An antibody Fv against a Collinsella plasmid stabilization protein

This site posed a problem of mixed chemistry. Its helices carried acidic side chains, which are costly to strip of water, among hydrophobic ones that favor burial, and beside them ran a short strand. Our target was a plasmid stabilization protein from Collinsella, possibly a single domain of it.

Target sequence: MAYRVYFANSVLDFIDEHVTSERVFERIEAYRELLESYPYLGAAYDPEYAAAQPPIPCRRLPIPDTPFTMYYAVDDEAQAVNVFYLDFSAANPRYRFRYLD

Starting Fv: VH: EVQLVESGPGLVKPSETLSLTCTVSRFNYLPHTFTWIRQPPGKGLEWIGGIAYGKPNSYSSWAKSRVTISVDTSKNQFSLKLSSVTAADTAVYYCARGHRITRYRPDFFGLWGQGTLVTVSS VL: DIQMTQSPSSLSASVGDRVTITCQSIKSISSNYLGWYQQKPGKAPKLLIYEASNLQSGVPSRFSGSGSGTDFTLTISSLQPEDFATYYCAGYDSSSGVVTFGQGTKVEIK

Here is the predicted structure of the unmutated complex.
């Protein structure tokens, strides 16, 4: 059963600012599309990671062949995935989740 | 922080081509759509058309034969050309940015330019 | 192109009144495809509601949207003096990529 996968407006703003390569954008879109069928593809985010607490329980998915990692929440009742954060994979965790909707 | 500014002649003669440019302080049409909307004086909003990455340009049915929308990413600009203008084309012209969400979220115009009045007069 | 018809074309109301504006599409559309905009005289329009019921950031909570299919509603729960404006719905046709605005509803404060 396919899930509906949404990018939060702040994620679109991040892409607007940092993603000007068509190849990288197509890679991000390909992984958004994979989440429609495989919402648990990413790893569960450690809720006890003190350096970077997410605003909601979530999963993380580094996007292969790009410098970016998706952070997303799964809502099984709504059959929806909310990609609420996107950042450089190498970014300092102390600044993670500082730019949200 | 992203701003849109319309520019072009304020007066156009009948039968000529109306040309407008929208300069966007950070122009990226991969995640966003870019769109032209007009408003004749005292009347409602009228969507003209828009451009999105990976899709053919979309135009309202009245615009298809007369309108071309193009981009120049090197100049942070997209443009409108409207051919064979008449007095009915007198309007405030707005450029706007919408969110492209590849399958599930249509264009909602969250950012607008200030608008520019174009008068078609002999 | 999808036709969008708003009702009423204009209304007058007092501060504190509950105001309801309707938008009707000729064809059924997904609620994901309906937006509401506010325009004050001499200004560009401002997005209020996206996906029929989601409040845009920075928009007061007295604004709300509802509806599905062919019938959609914008509600102002307690009209304020700054809500004097014209309101537009807009619908998106996913098959053609065309957006259509309703004809607008002018809200005047008594």

Every structure and binding effect here was predicted by computer, and none was measured. Binder residues are marked HC or LC for heavy or light chain, numbered sequentially along each; unmarked residues are the target's. A script chose the edits and applied them to the best design so far, the parent.

Design 1. Changing HC isoleucine 101 to valine and HC arginine 103 to histidine was predicted to leave the binder better able to bind. In CDR-H3, HC Ile101 had rested against Leu12 and HC Arg103 had formed a salt bridge with Glu33. Neither replacement kept a steady contact, so the contacts did not explain the gain. This design became the parent.

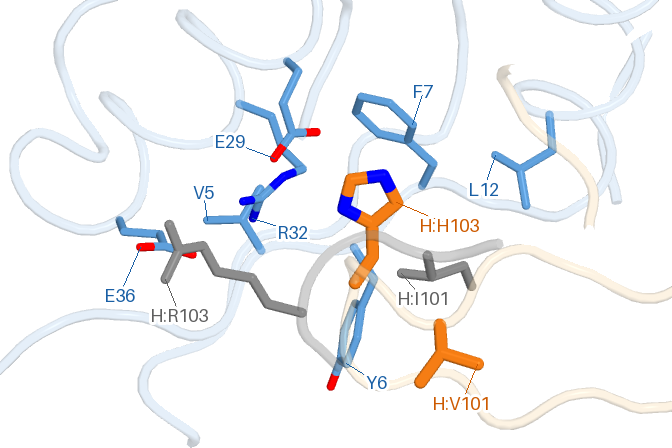
HC isoleucine 101 to valine and HC arginine 103 to histidine near Phe7, Leu12 and Arg32, with old side chains gray, new ones orange and target residues blue. Dashes in these pictures mark polar contacts in a single prediction; the discussion ignores those that don't recur across predictions.

Design 2. With HC leucine 30 to tryptophan and HC proline 31 to isoleucine, affinity in silico fell far below the parent's. Both CDR-H1 positions kept their neighbors, HC Trp30 adding Ser21 and HC Ile31 adding Phe25. However, HC Asn28 lost its hydrogen bond to the Val19 backbone, and HC His32 its bond to Asp16. The extra bulk may have displaced the loop.

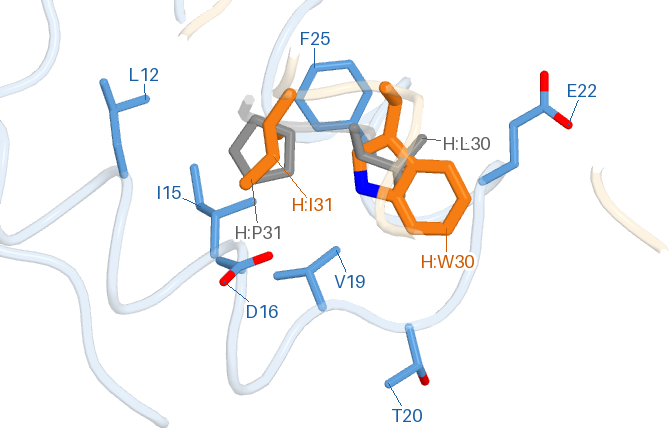
HC leucine 30 to tryptophan and HC proline 31 to isoleucine beside Ile15, Asp16, Glu22 and Phe25.

Design 3. Following HC proline 31 to isoleucine and HC histidine 103 to tyrosine, the binder was expected to bind less tightly. HC Ile31 reached beyond Ile15 and Asp16 to Leu12 and Phe25, while HC Tyr103 lay against Phe7 and Arg32 and hydrogen-bonded to Glu29. Those additions apparently did not repay losses elsewhere, including the bond from HC Arg105 to the Phe7 backbone.

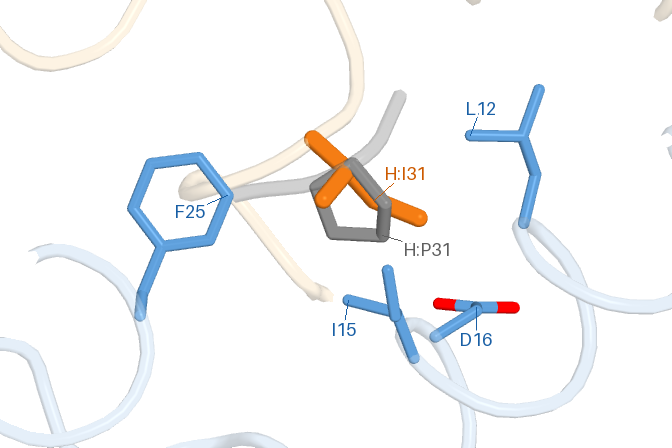
HC proline 31 to isoleucine among Leu12, Ile15, Asp16 and Phe25.

Design 4. HC tyrosine 53 to arginine in CDR-H2, with LC tyrosine 50 to aspartate in the framework, greatly weakened predicted binding. HC Tyr53 had covered Glu22, Phe25 and Glu26 and hydrogen-bonded to Glu26; arginine kept only Glu22, now in a salt bridge. LC position 50 lost its faint contact with Asn9, though LC Glu51 paired with Arg4. Charge pairing seemed a poor substitute for the ring.

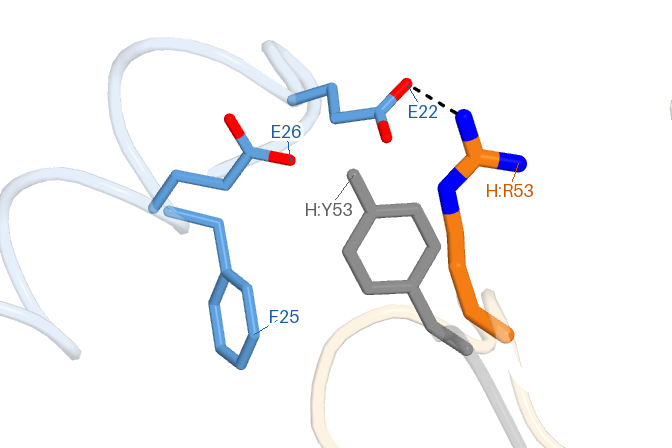
HC tyrosine 53 to arginine next to Glu22, Phe25 and Glu26.

Design 5. The variant with HC asparagine 28 to glutamate and HC arginine 97 to serine was predicted to be far less able to bind. It could not be placed reliably on the target. In the parent, HC Asn28 had hydrogen-bonded to the backbone of Ile15, Asp16 and Val19, and HC Arg97 had paired with Asp13 and Asp16. Losing those donors while adding negative charge plausibly suited this acidic helix badly.

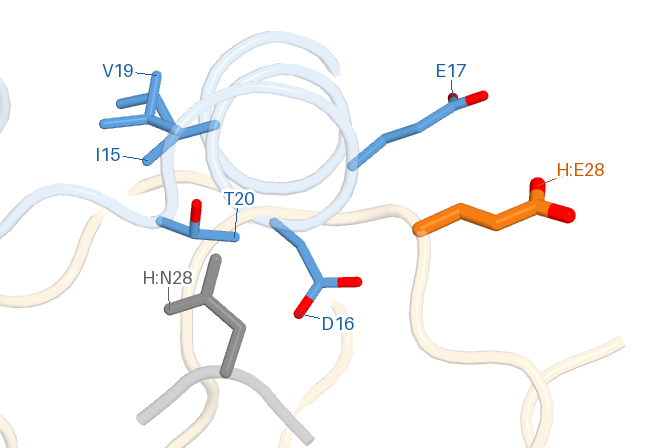
HC asparagine 28 to glutamate, overlaid on the parent's pose, near Ile15, Asp16 and Val19.

Design 6. For HC arginine 97 to leucine with HC arginine 105 to isoleucine, computed affinity declined steeply. The salt bridges from HC Arg97 vanished, as did the hydrogen bonds from HC Arg105 to Asn9 and the Phe7 backbone. Hydrocarbon side chains can supply neither, and these found no lasting contact. HC Arg26 also lost its salt bridge to Asp16.

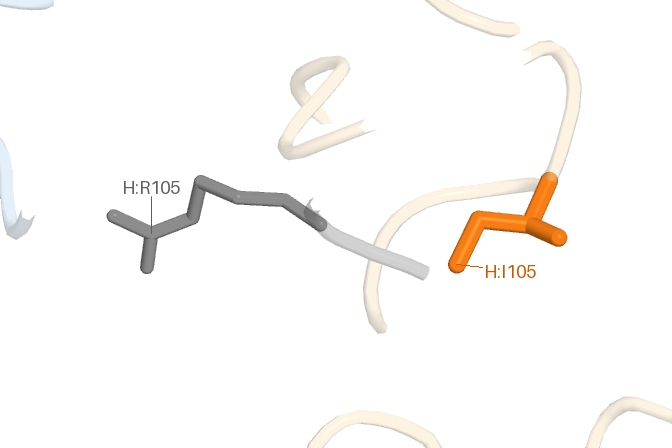
HC arginine 105 to isoleucine, with the parent overlaid on the new pose and no target residue close enough to draw.

Design 7. After HC proline 31 to arginine and HC threonine 102 to tryptophan, the binder was expected to bind much less tightly. HC Pro31 had nestled against Ile15 and Asp16, and HC Thr102 had only grazed Arg32. Either large replacement might have crowded the interface, but no trustworthy pose emerged to show it.

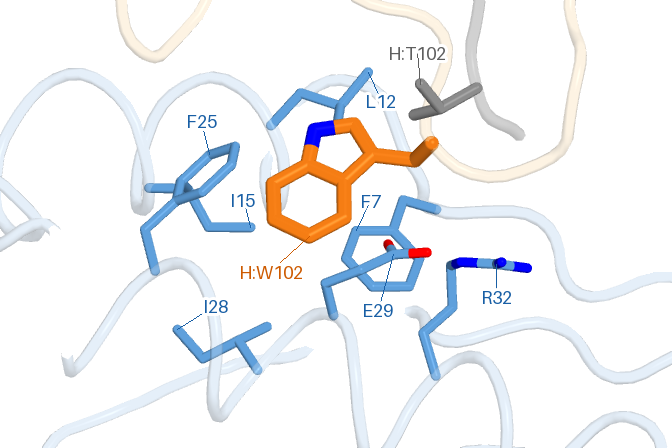
HC threonine 102 to tryptophan near Phe7, Phe25, Glu29 and Arg32.

Design 8. HC arginine 26 to tyrosine, together with HC tyrosine 53 to lysine, sharply weakened modelled binding. The edits removed an arginine that had paired with Asp16 and touched Glu17, along with the ring over Phe25. The new arrangement was too uncertain to interpret, although a positive charge at HC position 53 had again accompanied a loss.

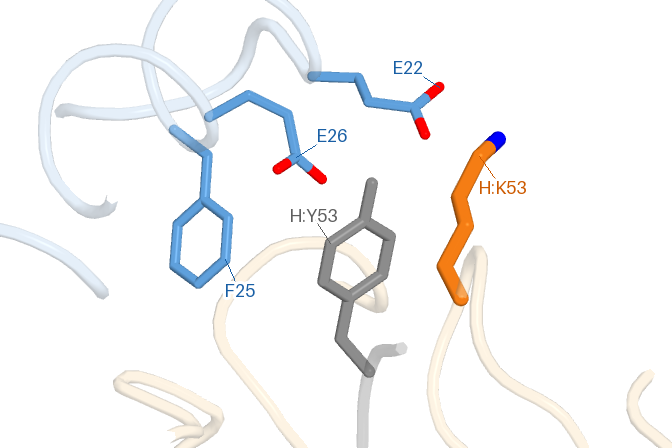
HC tyrosine 53 to lysine beside Glu22, Phe25 and Glu26.

Design 9. HC proline 31 to valine plus LC tyrosine 50 to asparagine was thought, from the prediction, to leave the binder much less able to bind. Valine added Phe25 to the proline's neighbors, while LC Asn50 made no steady contact. HC Tyr53 stopped packing against Glu26, and HC Arg105 released the Phe7 backbone. Every proline replacement had now accompanied a decline, perhaps because its rigid ring shaped CDR-H1.

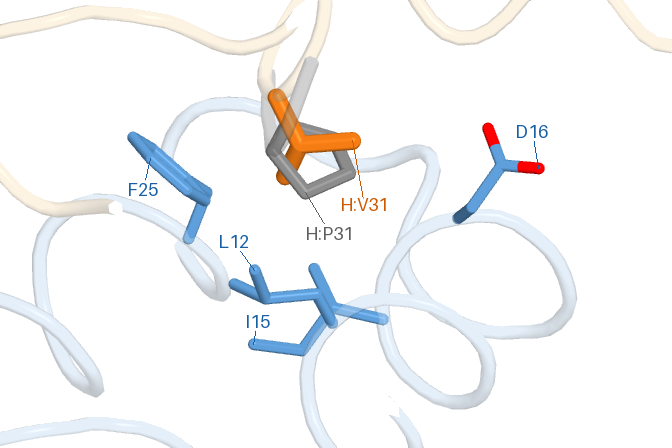
HC proline 31 to valine among Leu12, Ile15, Asp16 and Phe25.

Design 10. With HC leucine 30 to isoleucine and HC arginine 105 to serine, affinity in silico dropped far below the parent's. Isoleucine kept Thr20, Glu22 and Phe25 and added Ser21, but serine, probably too short, lost the bonds to Phe7 and Asn9. The pose shifted: HC Arg26 traded Asp16 for Glu17, and HC Asn28 let go of the Ile15 backbone.

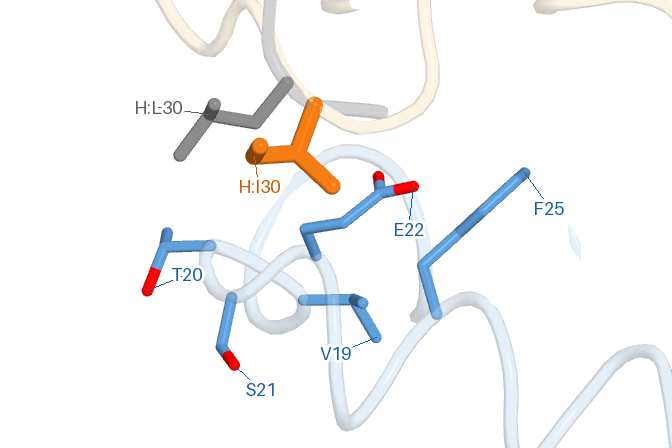
HC leucine 30 to isoleucine, with the parent overlaid on the new pose, near Thr20, Ser21, Glu22 and Phe25.

Design 11. Following HC arginine 26 to histidine and HC histidine 103 to methionine, the binder was expected to bind more tightly. HC His26 exchanged the salt bridge to Asp16 for a hydrogen bond to its backbone. Where HC His103 had held nothing steadily, methionine settled against Phe7, Ile15 and Phe25 and bonded backbone to backbone with Phe7. The HC Thr102 backbone also engaged Arg32, although HC Arg105 released Phe7. A flexible, nonpolar chain plausibly suited that hydrophobic cluster, but neither edit was tested alone. This design became the parent.

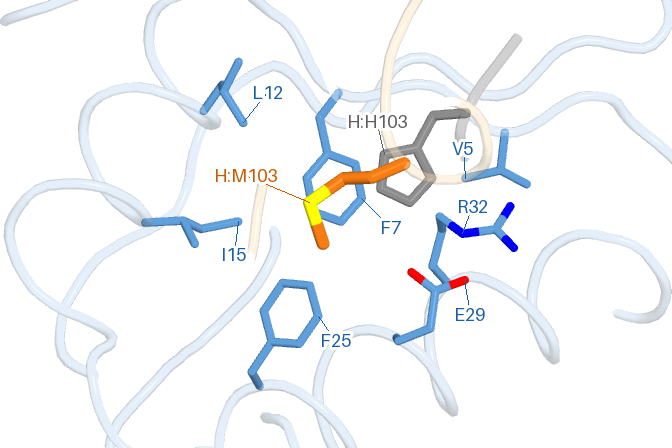
HC histidine 103 to methionine among Phe7, Leu12, Ile15 and Phe25.

Design 12. HC arginine 97 to tyrosine with HC tyrosine 104 to phenylalanine, both in CDR-H3, greatly weakened predicted binding. In the parent, HC Arg97 had paired with Asp16, and HC Tyr104 had lain along Tyr6, Phe7, Ala8 and Asn9. The variant had no dependable pose. As with serine and leucine at HC position 97, the missing charge was a plausible cause.

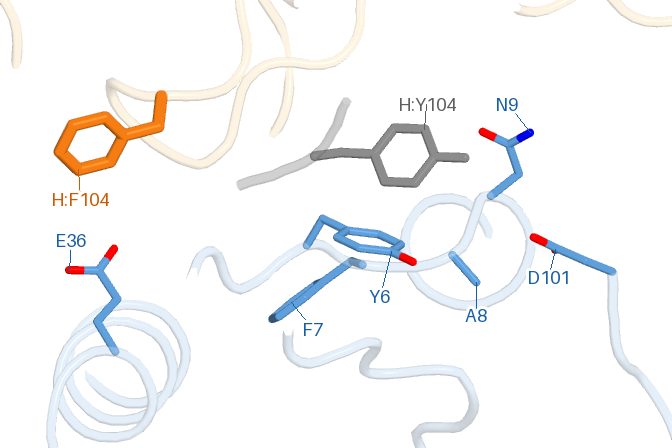
HC tyrosine 104 to phenylalanine, overlaid on the parent's pose, near Tyr6, Phe7, Ala8 and Asn9.

Design 13. HC leucine 30 to asparagine with HC tyrosine 104 to phenylalanine was predicted to leave the binder far less able to bind. Again its placement was uncertain. A polar amide may have been a poor replacement for the leucine against Phe25. The tyrosine's hydroxyl might also have mattered, though the parent's contacts showed no role for it.

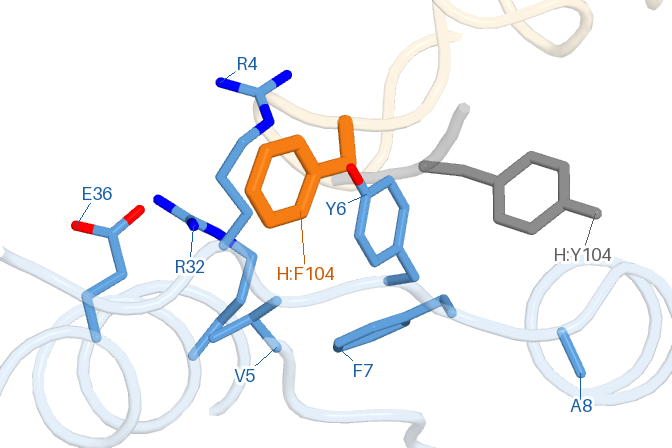
HC tyrosine 104 to phenylalanine near Arg4, Tyr6, Phe7 and Glu36.

Design 14. For HC histidine 26 to leucine with HC leucine 30 to isoleucine, computed affinity fell steeply. HC Leu26 touched Glu17, but its side chain could not replace the hydrogen bond to Asp16. HC Ile30 again added Ser21, and HC Asn28 again lost the Ile15 backbone. That repetition suggested that branching close to the backbone at HC position 30 unsettled the loop.

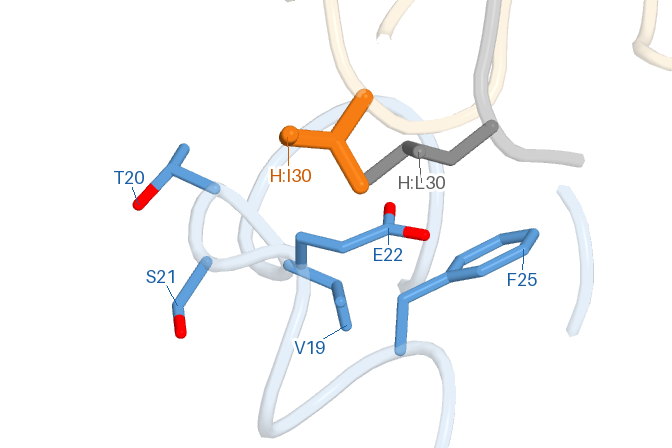
HC leucine 30 to isoleucine beside Thr20, Ser21, Glu22 and Phe25.

Design 15. After HC tyrosine 104 to proline and HC arginine 105 to leucine, the binder was expected to bind far less tightly. Proline gave up the packing from Tyr6 to Asn9. Leucine removed a positive charge awkwardly close to Arg4, but lost Tyr6 and only brushed Arg4. The backbone bonds from HC Thr102 and HC Met103 disappeared too, perhaps because proline reshaped CDR-H3.

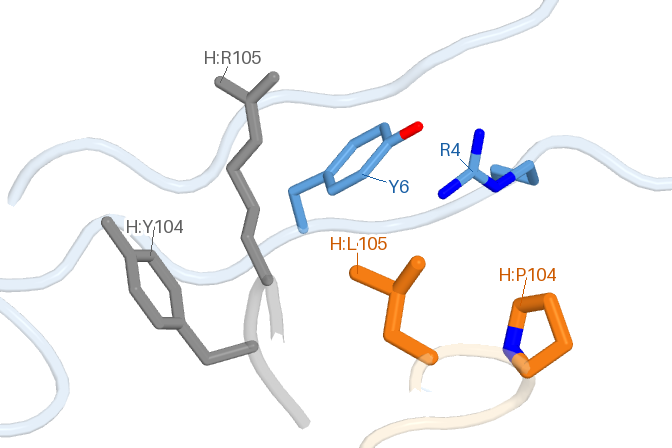
HC tyrosine 104 to proline and HC arginine 105 to leucine, with the parent overlaid on the new pose, near Arg4 and Tyr6.

The best overall was design 11, which differed from the start by HC His26, HC Val101 and HC Met103. Its predicted binding was far better than the starting design's, with moderate confidence in the interface.

Final Fv: VH: EVQLVESGPGLVKPSETLSLTCTVSHFNYLPHTFTWIRQPPGKGLEWIGGIAYGKPNSYSSWAKSRVTISVDTSKNQFSLKLSSVTAADTAVYYCARGHRVTMYRPDFFGLWGQGTLVTVSS VL: DIQMTQSPSSLSASVGDRVTITCQSIKSISSNYLGWYQQKPGKAPKLLIYEASNLQSGVPSRFSGSGSGTDFTLTISSLQPEDFATYYCAGYDSSSGVVTFGQGTKVEIK

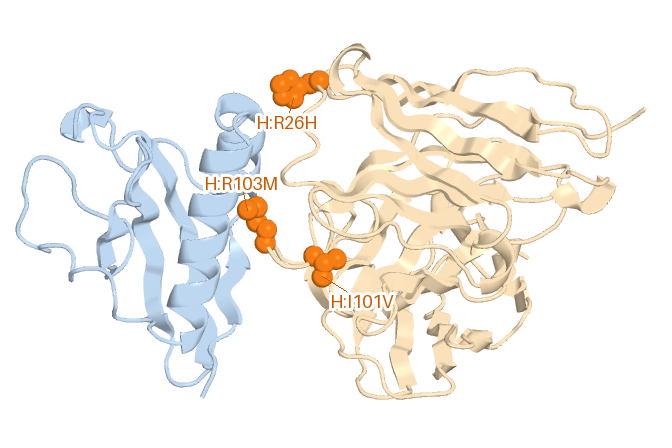
The whole final complex, with the target pale blue, the binder pale orange and side chains that differ from the start as orange spheres.

So what did this target want? Edits always came in pairs, so preferences at single positions remained inferences. Around Asp16, the predictions favored hydrogen-bond donors at HC His26 and HC Asn28, a positive charge at HC Arg97 and a compact, rigid HC Pro31. Around Phe25, they favored the shape of HC Leu30 and the ring of HC Tyr53, whose hydroxyl could reach Glu26. Toward the strand, they favored flexible, nonpolar HC Met103 against Phe7, Ile15 and Phe25, followed by HC Tyr104 and HC Arg105, the latter despite nearby Arg4.

The predictions argued against extra bulk at HC positions 30 and 31, an acid at HC position 28, and trading the ring at HC position 53 for a positive charge. Additional packing or salt bridges were no guarantee: the favored design gave up ion pairs with Glu33 and Asp16, while covering the hydrophobic cluster and holding on to the target's backbone.